# Designing a minibinder against ribosomal protein uL24

The target is the bacterial large ribosomal subunit protein uL24.

Target sequence: MPRHIRKGDNVIVRTGKDKGRTGEVLRVLTDKQDPGAERVVVKGVNVRVKHIKPSQANPQGGTVSLEMPIHISNVSPVDNAGKATRVRYETKDDGSKIRVAATTGEQIGPELKKAK

Starting binder sequence: GEEPKISEDEIENFKYAFFILFFQLADAKDRGDERRARKVKRKLRRLFERMRKAAGEDAGWGVYLRYMNGEEQKKLAMVIEEVEAQAAEEAAQ

Modelled complex:
């Protein structure tokens, strides 16, 4: 369980043209048939832009932009200082679990739903 | 409630899937790849069926339109029309 990235996490891009860019994870895409194909969509990262020509159905045309998925191995969680980190799990006194940055020990994101 | 209960996450997932396919359709049209365009429209039809089933018959498209701006709604309407026209054509073959 070395890297658990969840919707809402901040991540930094490790490779490619967006290397060094940070952003919020908008969604995590999984494939039960191919676990190695896990991908994430990160705000402002891997953005494609399409110019739509005016047509009878859409006389204005326009510009559409969309963050395209990238492989989850291409990003790392960031700590509260914005530095790449690994995630550790800790169990609090009340039985709830939290994710913490290995670099700082500080909590990343919200408490996980464990206690009932 | 009587209204369909789908989460905001489900709505956002369907919206994202729609725009991914919208981009693929636009790419196919730009390249003149009509075979690919028809394939993408079939994927869109299946997506629309899933979207409507998830929202329930009474909600129709209304639950998704609340999460789209006017330009997004125009693109959805355009694509719905194209997808339905293709489905009718294929059913006649």
């Amino acid at each position: 369980m070395p890297r658990h990235i969840r919707k809402g996490d901040n991540v930094i891009v490790r490779t490619g043209k967006d290397k060094g860019r940070t952003g919020e994870v908008l969604r995590v895409l999984t494939d039960k048939q191919d676990p190695g194909a896990e991908r994430v969509v990160v705000k402002g990262v891997n953005v494609r832009v399409k110019h739509i020509k005016p047509s009878q159905a859409n006389p204005q045309g326009g510009t559409v932009s969309l963050e395209m998925p990238i492989h989850i191995s291409n990003v790392s969680p960031v700590d509260n200082a914005g530095k790449a980190t690994r995630v550790r799990y800790e169990t609090k006194d009340d039985g709830s679990k939290i994710r913490v940055a290995a670099t700082t020990g500080e909590q990343i994101g919200p408490e996980l739903k464990k206690a009932k | 409630g009587e209204e369909p209960k789908i989460s905001e996450d489900e709505i956002e997932n369907f919206k994202y899937a729609f725009f991914i396919l919208f981009f693929q359709l636009a790419d196919a049209k730009d390249r003149g790849d009509e075979r690919r365009a028809r394939k993408v429209k079939r994927k869109l039809r299946r997506l629309f069926e899933r979207m409507r089933k998830a929202a329930g018959e009474d909600a129709g498209w209304g639950v998704y339109l609340r999460y789209m701006n006017g330009e997004e709604q125009k693109k959805l309407a355009m694509v719905i029309e194209e997808v339905e026209a293709q489905a009718a054509e294929e059913a006649a073959q």

All structures and binding effects described here are computed predictions, and none has been measured.

## Round 1

The binder takes two mutations, F to S at position 23 and K to T at position 74, and the modelled interface deteriorates sharply. In the starting design, F23 on helix 1 lies against target R48, K50, V64, S65 and L66, while K74 on helix 4 only grazes target Q60. The variant cannot be placed reliably. Losing the aromatic ring is the likelier cause, though the mutations are not separated.

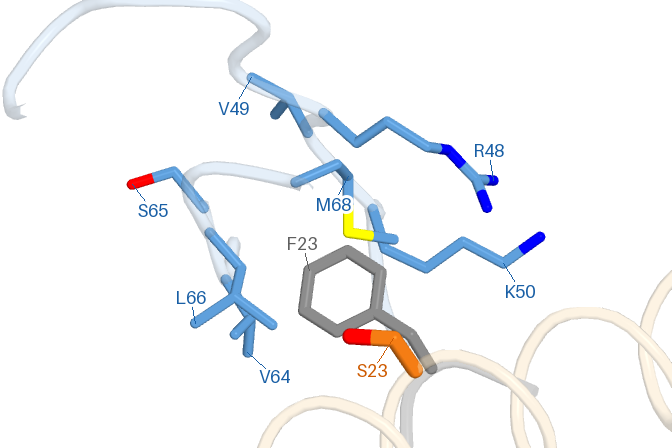
F to S at position 23, overlaid on the earlier pose near target R48, K50 and L66, with the old side chain gray, the new one orange and target residues blue. Throughout, dashed lines are the polar contacts of just the one model drawn; a bond that most other predictions lack is treated as absent in the text.

## Round 2

With N to E at position 13, F to G at position 22 and E to H at position 71, the modelled interface deteriorates. Beforehand, binder N13 hydrogen-bonds to target R27, F22 rests on target I52 and E71 brushes target Q60. The new contacts are uncertain, but glycine removes a packing surface and may also loosen helix 1.

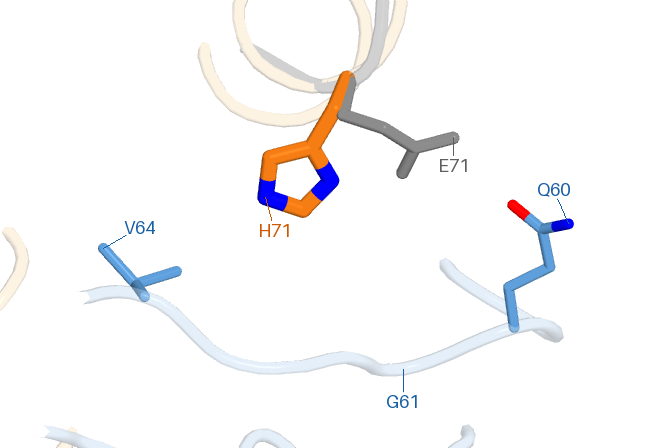
E to H at position 71, overlaid on the earlier pose beside target Q60, G61 and V64.

## Round 3

This round combines I to W at position 20, D to Q at position 27 and M to W at position 78. The modelled interface deteriorates, leaving no dependable binding geometry. In the running best, I20 meets target L66 and M68, D27 forms salt bridges with target R48 and K50, and M78 touches target A57. Neutral glutamine cannot keep the charge pairing, and either tryptophan may be hard to accommodate.

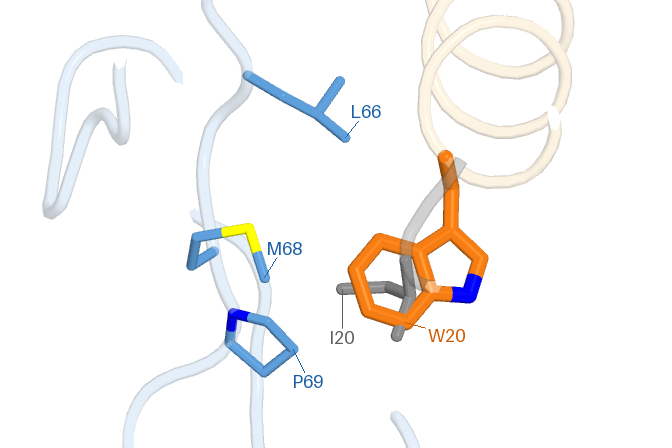
I to W at position 20, with target L66, M68 and P69.

## Round 4

Helix 1 receives F to Y at position 19, F to L at position 23 and D to E at position 27, and the modelled interface deteriorates. Binder F19 and F23 originally share target L66, while D27 pairs with target R48 and K50. The variant's placement is unresolved. All three mutations are conservative, which suggests that shape matters here as well as chemical class.

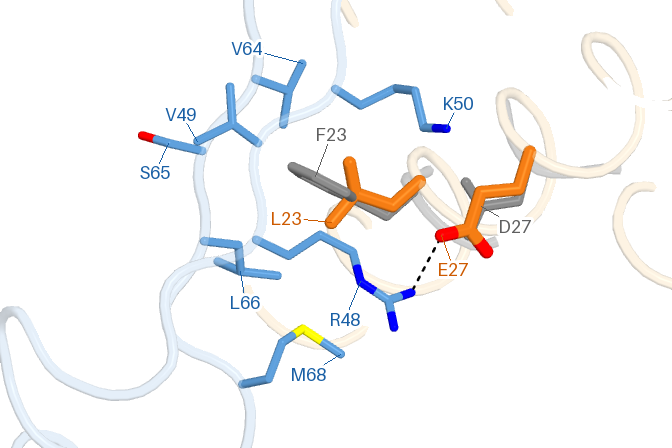
F to L at position 23 and D to E at position 27, with target R48, K50, V64 and L66.

## Round 5

After K to R at position 41 and E to M at position 71, the modelled interface deteriorates. Binder K41, on helix 2, has no persistent partner on the target, and E71 only skims target Q60. The variant has no trustworthy placement, and these sparse contacts do not explain the loss.

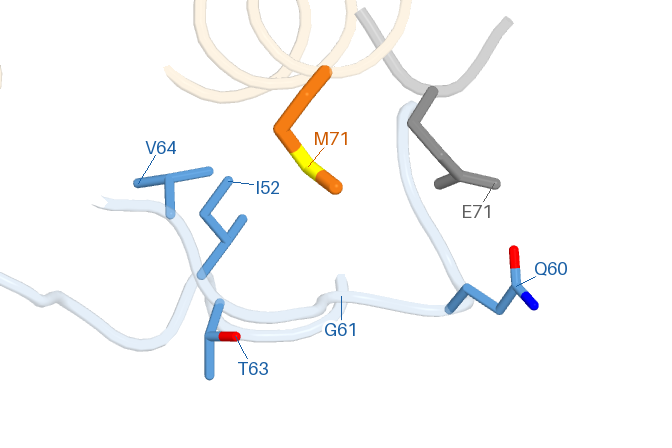
E to M at position 71, with target I52, Q60, T63 and V64.

## Round 6

The mutations are Y to I at position 16 and A to L at position 26. The modelled interface deteriorates. Binder Y16 lies across target R27, V41 and L66 and hydrogen-bonds to the backbone of target E67, while A26 sits against target K50. Isoleucine lacks tyrosine's reach and hydroxyl, and leucine may crowd the lysine, but no reliable complex is available to check either idea.

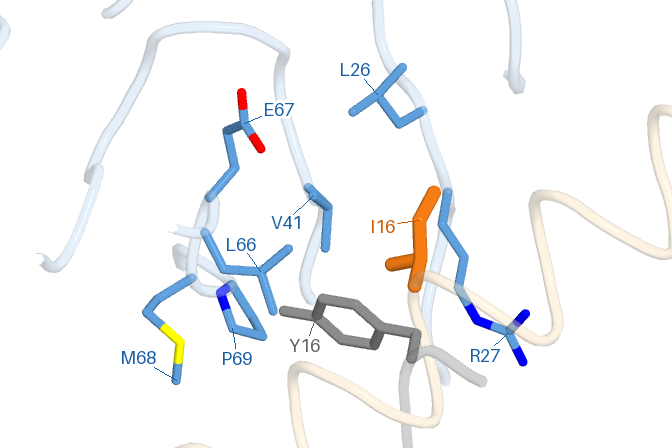
Y to I at position 16, with target R27, V41, L66 and E67.

## Round 7

A single mutation, E to M at position 12, makes the modelled interface deteriorate, so the starting design remains the running best. Binder E12 hydrogen-bonds through its backbone to target R27, and the contacts of M12 cannot be assigned. Methionine keeps that backbone, so the cause may be a nonpolar side chain replacing a polar one near the arginine.

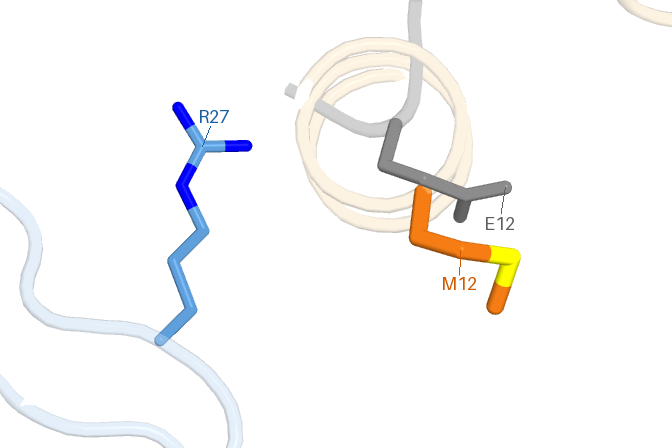
E to M at position 12, with target R27.

## Round 8

With E to R at position 49, E to R at position 71 and K to A at position 75, the modelled interface improves. All three carry forward into the running best.

Binder position 49, on helix 2, has no lasting target contact before or after. On helix 4, position 71 trades a faint contact with target Q60 for faint ones with I52, G62, T63 and V64. Binder K75 grazes target N58, G61 and V64, whereas A75 grazes I52 and V64.

Elsewhere, binder E12 gains packing against target R27, and F19 against target V64. Binder D9 loses its salt bridge to target K7, Y16 its hydrogen bond to target E67, and I20 its packing on target L66. The binder seems to settle differently, with no one mutation demonstrably responsible.

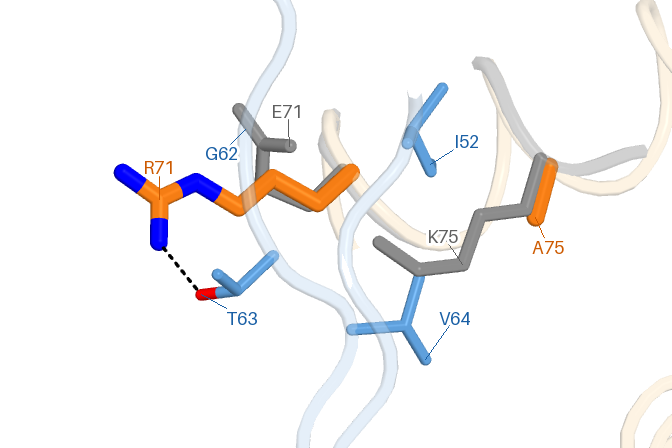
E to R at position 71 and K to A at position 75, with the old binder overlaid on the new pose near target I52, G62, T63 and V64.

## Round 9

Next come F to G at position 19, D to Q at position 30 and R to D at position 71. The modelled interface deteriorates severely. In the running best, F19 covers target V64, L66 and M68, D30 forms a salt bridge with target K50, and R71 makes only glancing contacts. The variant finds no convincing fit, plausibly because it gives up both hydrophobic cover and a charge pair.

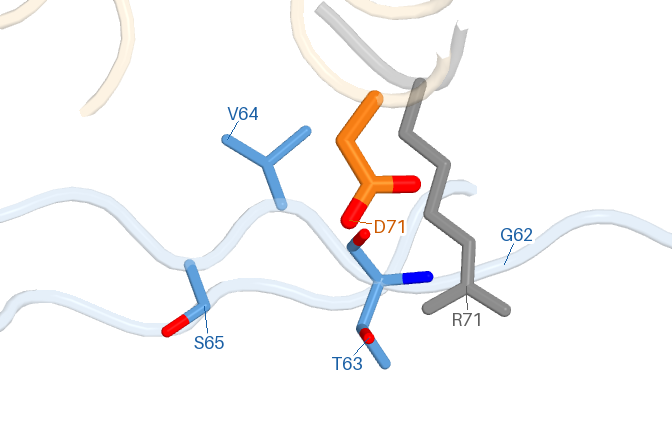
R to D at position 71, overlaid on the earlier pose beside target G62, T63, V64 and S65.

## Round 10

Under D to Q at position 9 and A to Y at position 26, the modelled interface deteriorates greatly. In the running best, D9 now pairs with target R27, and A26 still lies against target K50. The new arrangement is uncertain. Lost charge may contribute, and tyrosine, like the earlier leucine, may be too large for position 26.

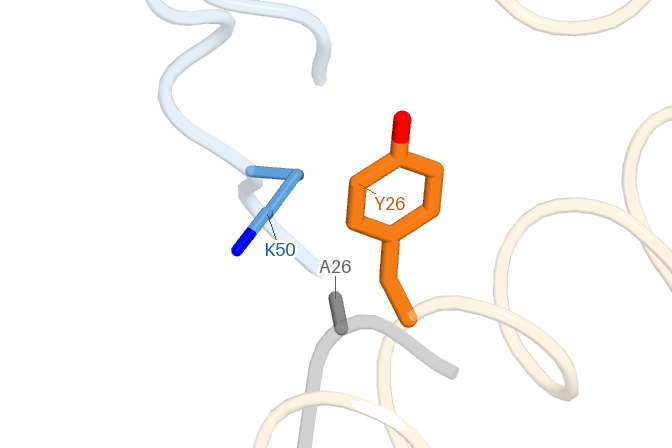
A to Y at position 26, with target K50.

## Round 11

The binder takes E to S at position 12 and R to E at position 71, and the modelled interface improves. Both mutations join the running best.

Binder S12 keeps the packing against target R27 and adds a hydrogen bond to it. A small polar residue may suit this spot better than glutamate or methionine. Where R71 only brushes the surface, E71 rests on target G62 and T63 and hydrogen-bonds to the T63 backbone. Binder E8 also gains a salt bridge with target R27, and K74 a hydrogen bond to the backbone of target G61.

Position 71 is back to its starting glutamate, so its fuller contact appears to depend on the surrounding sequence. Neither mutation can be credited alone.

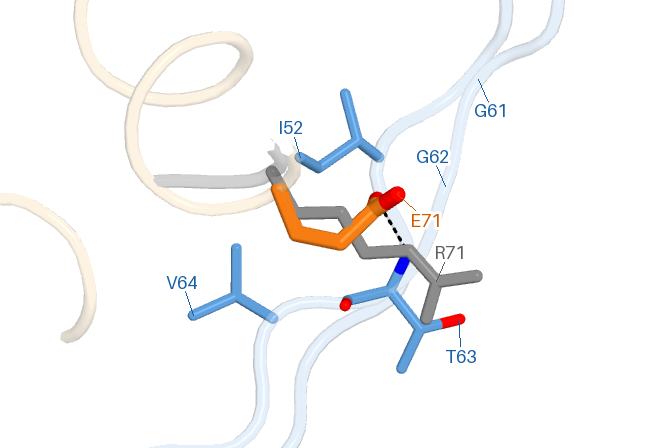
R to E at position 71, with target G61, G62, T63 and V64.

## Round 12

This variant carries F to L at position 23, E to N at position 72 and E to R at position 81. Its modelled interface deteriorates steeply, and its placement is unclear. In the running best, F23 presses on target R48, K50 and M68, while E72 and E81 merely skim target L66 and A57, respectively. The lost ring is the main suspect, although helix 4 also becomes more positive beside a basic target.

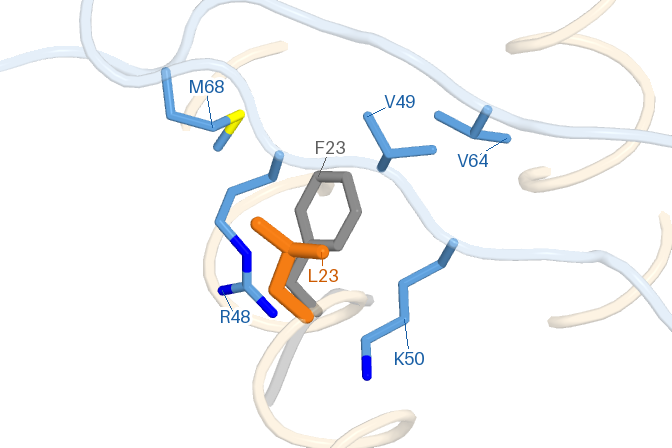
F to L at position 23, overlaid on the earlier pose near target R48, K50 and M68.

## Round 13

On its own, F to N at position 22 makes the modelled interface deteriorate sharply. Binder F22 lies against target V64 in the running best, and with N22 no reliable complex emerges. Here the effect belongs to one position. A short polar amide is probably a poor replacement for a ring against valine's nonpolar surface.

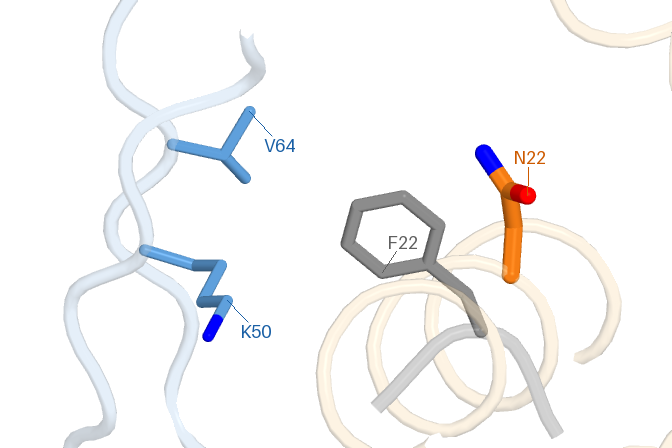
F to N at position 22, with target K50 and V64.

## Round 14

With F to D at position 23, A to E at position 26 and E to L at position 71, the modelled interface deteriorates severely. Binder F23 and A26 both touch target K50, so acids might seem suitable, yet the variant has no settled placement. These positions probably need to pack against the lysine's hydrocarbon stem. Leucine at 71 also lacks a polar side chain to offer the backbone of target T63.

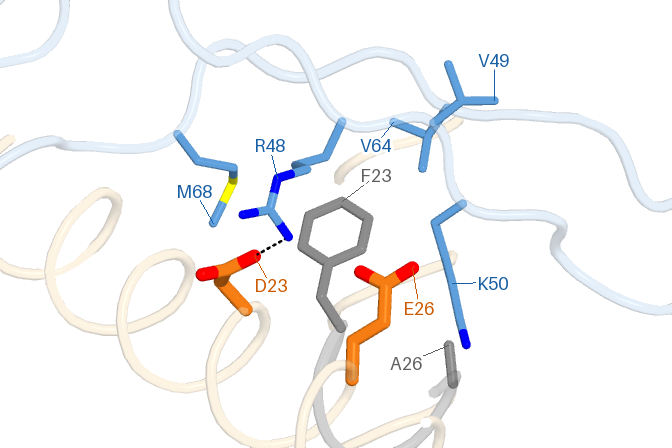
F to D at position 23 and A to E at position 26, with target R48, K50, V64 and M68.

## Round 15

The mutations are I to W at position 20 and F to M at position 23. The modelled interface deteriorates greatly.

Binder W20 keeps isoleucine's contact with target M68 and reaches P69. Binder M23 retains target R48 and K50 but exchanges M68 for V64, S65 and L66, and Y16 gains target R27. However, binder E8 loses its salt bridge to target R27, N13 its hydrogen bond to the backbone of target T30, and F19 its packing on target M68. Broader local contact apparently comes at the expense of the fit along helix 1.

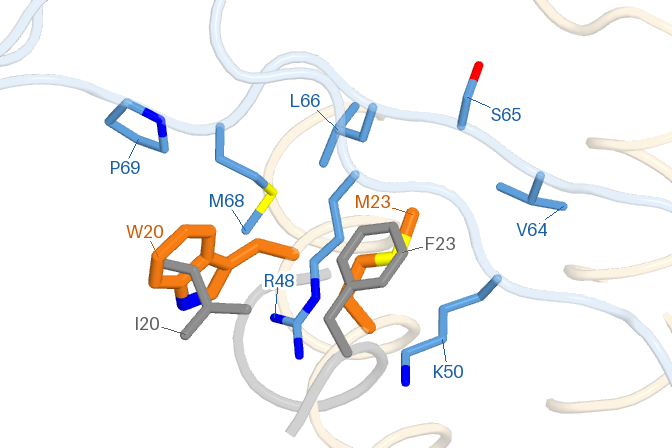
F to M at position 23 and I to W at position 20, with target R48, K50, L66, M68 and P69.

## Round 16

Following Y to M at position 16 and A to M at position 75, the modelled interface deteriorates steeply. In the running best, Y16 nestles among target L29, V41, L66 and P69, and A75 lightly meets target I52 and V64. Neither methionine can be located with confidence. A flexible chain may cover the hydrophobic patch less well than a ring, or extra bulk at 75 may interfere.

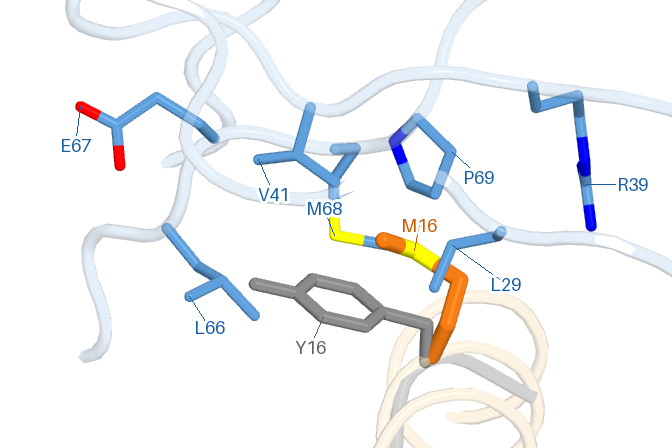
Y to M at position 16, overlaid on the earlier pose near target L29, V41, L66 and P69.

## Round 17

A single mutation, I to D at position 20, makes the modelled interface improve, and it is kept. Binder I20 packs against target M68, whereas D20 hardly reaches it, and nothing is gained elsewhere. The contacts do not explain the improvement. Added negative charge may suit this basic target, but that is an inference.

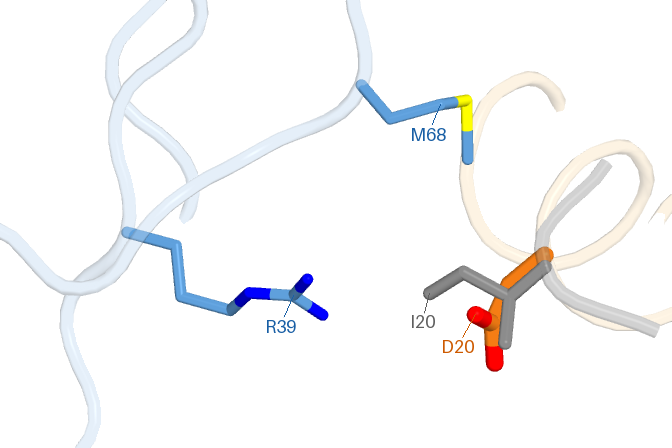
I to D at position 20, with target R39 and M68.

## What the predictions favor

The best design overall comes from round 17. Its modelled interface is confidently predicted and improves greatly on the start. It carries E to S at position 12, I to D at position 20, E to R at position 49 and K to A at position 75.

Final binder sequence: GEEPKISEDEISNFKYAFFDLFFQLADAKDRGDERRARKVKRKLRRLFRRMRKAAGEDAGWGVYLRYMNGEEQKALAMVIEEVEAQAAEEAAQ

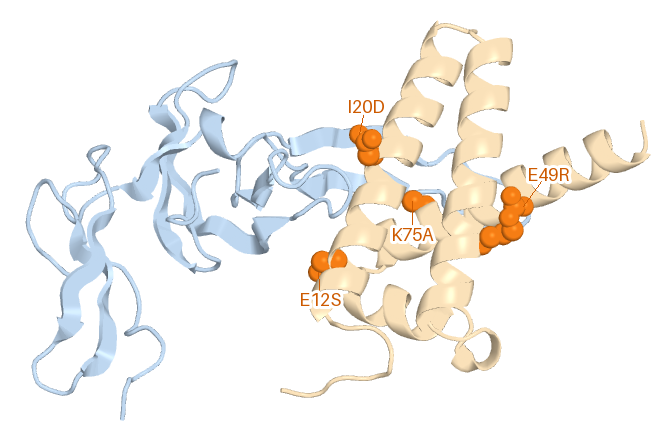
The final complex, with the target pale blue, the binder pale orange and side chains that differ from the start as orange spheres.

The predictions favor an aromatic face on helix 1 laid across the target's strands. Binder Y16 covers target L29, V41, L66 and P69; F19 covers target V64, L66 and M68; F22 meets target V64; and F23 lies on target R48, K50, V64 and M68. Only F22 is tested alone, but every variant replacing one of these residues fares worse.

Around this core, the predictions favor polar partners. Acidic binder D27 pairs with target R48 and K50, and D30 with K50, beside a small A26. Acidic binder E8 and small, polar S12 engage target R27. On helix 4, E71 and K74 hydrogen-bond to the target backbone at T63 and G61, respectively, with alanine at binder position 75. At binder position 20, aspartate is preferred to isoleucine despite making less contact.

The predictions argue against replacing the aromatic residues, even conservatively, and against methionine at position 12. More tentatively, since these mutations come only in combination, they disfavor enlarging A26, neutralizing D27 or D30, and placing tryptophan at position 20.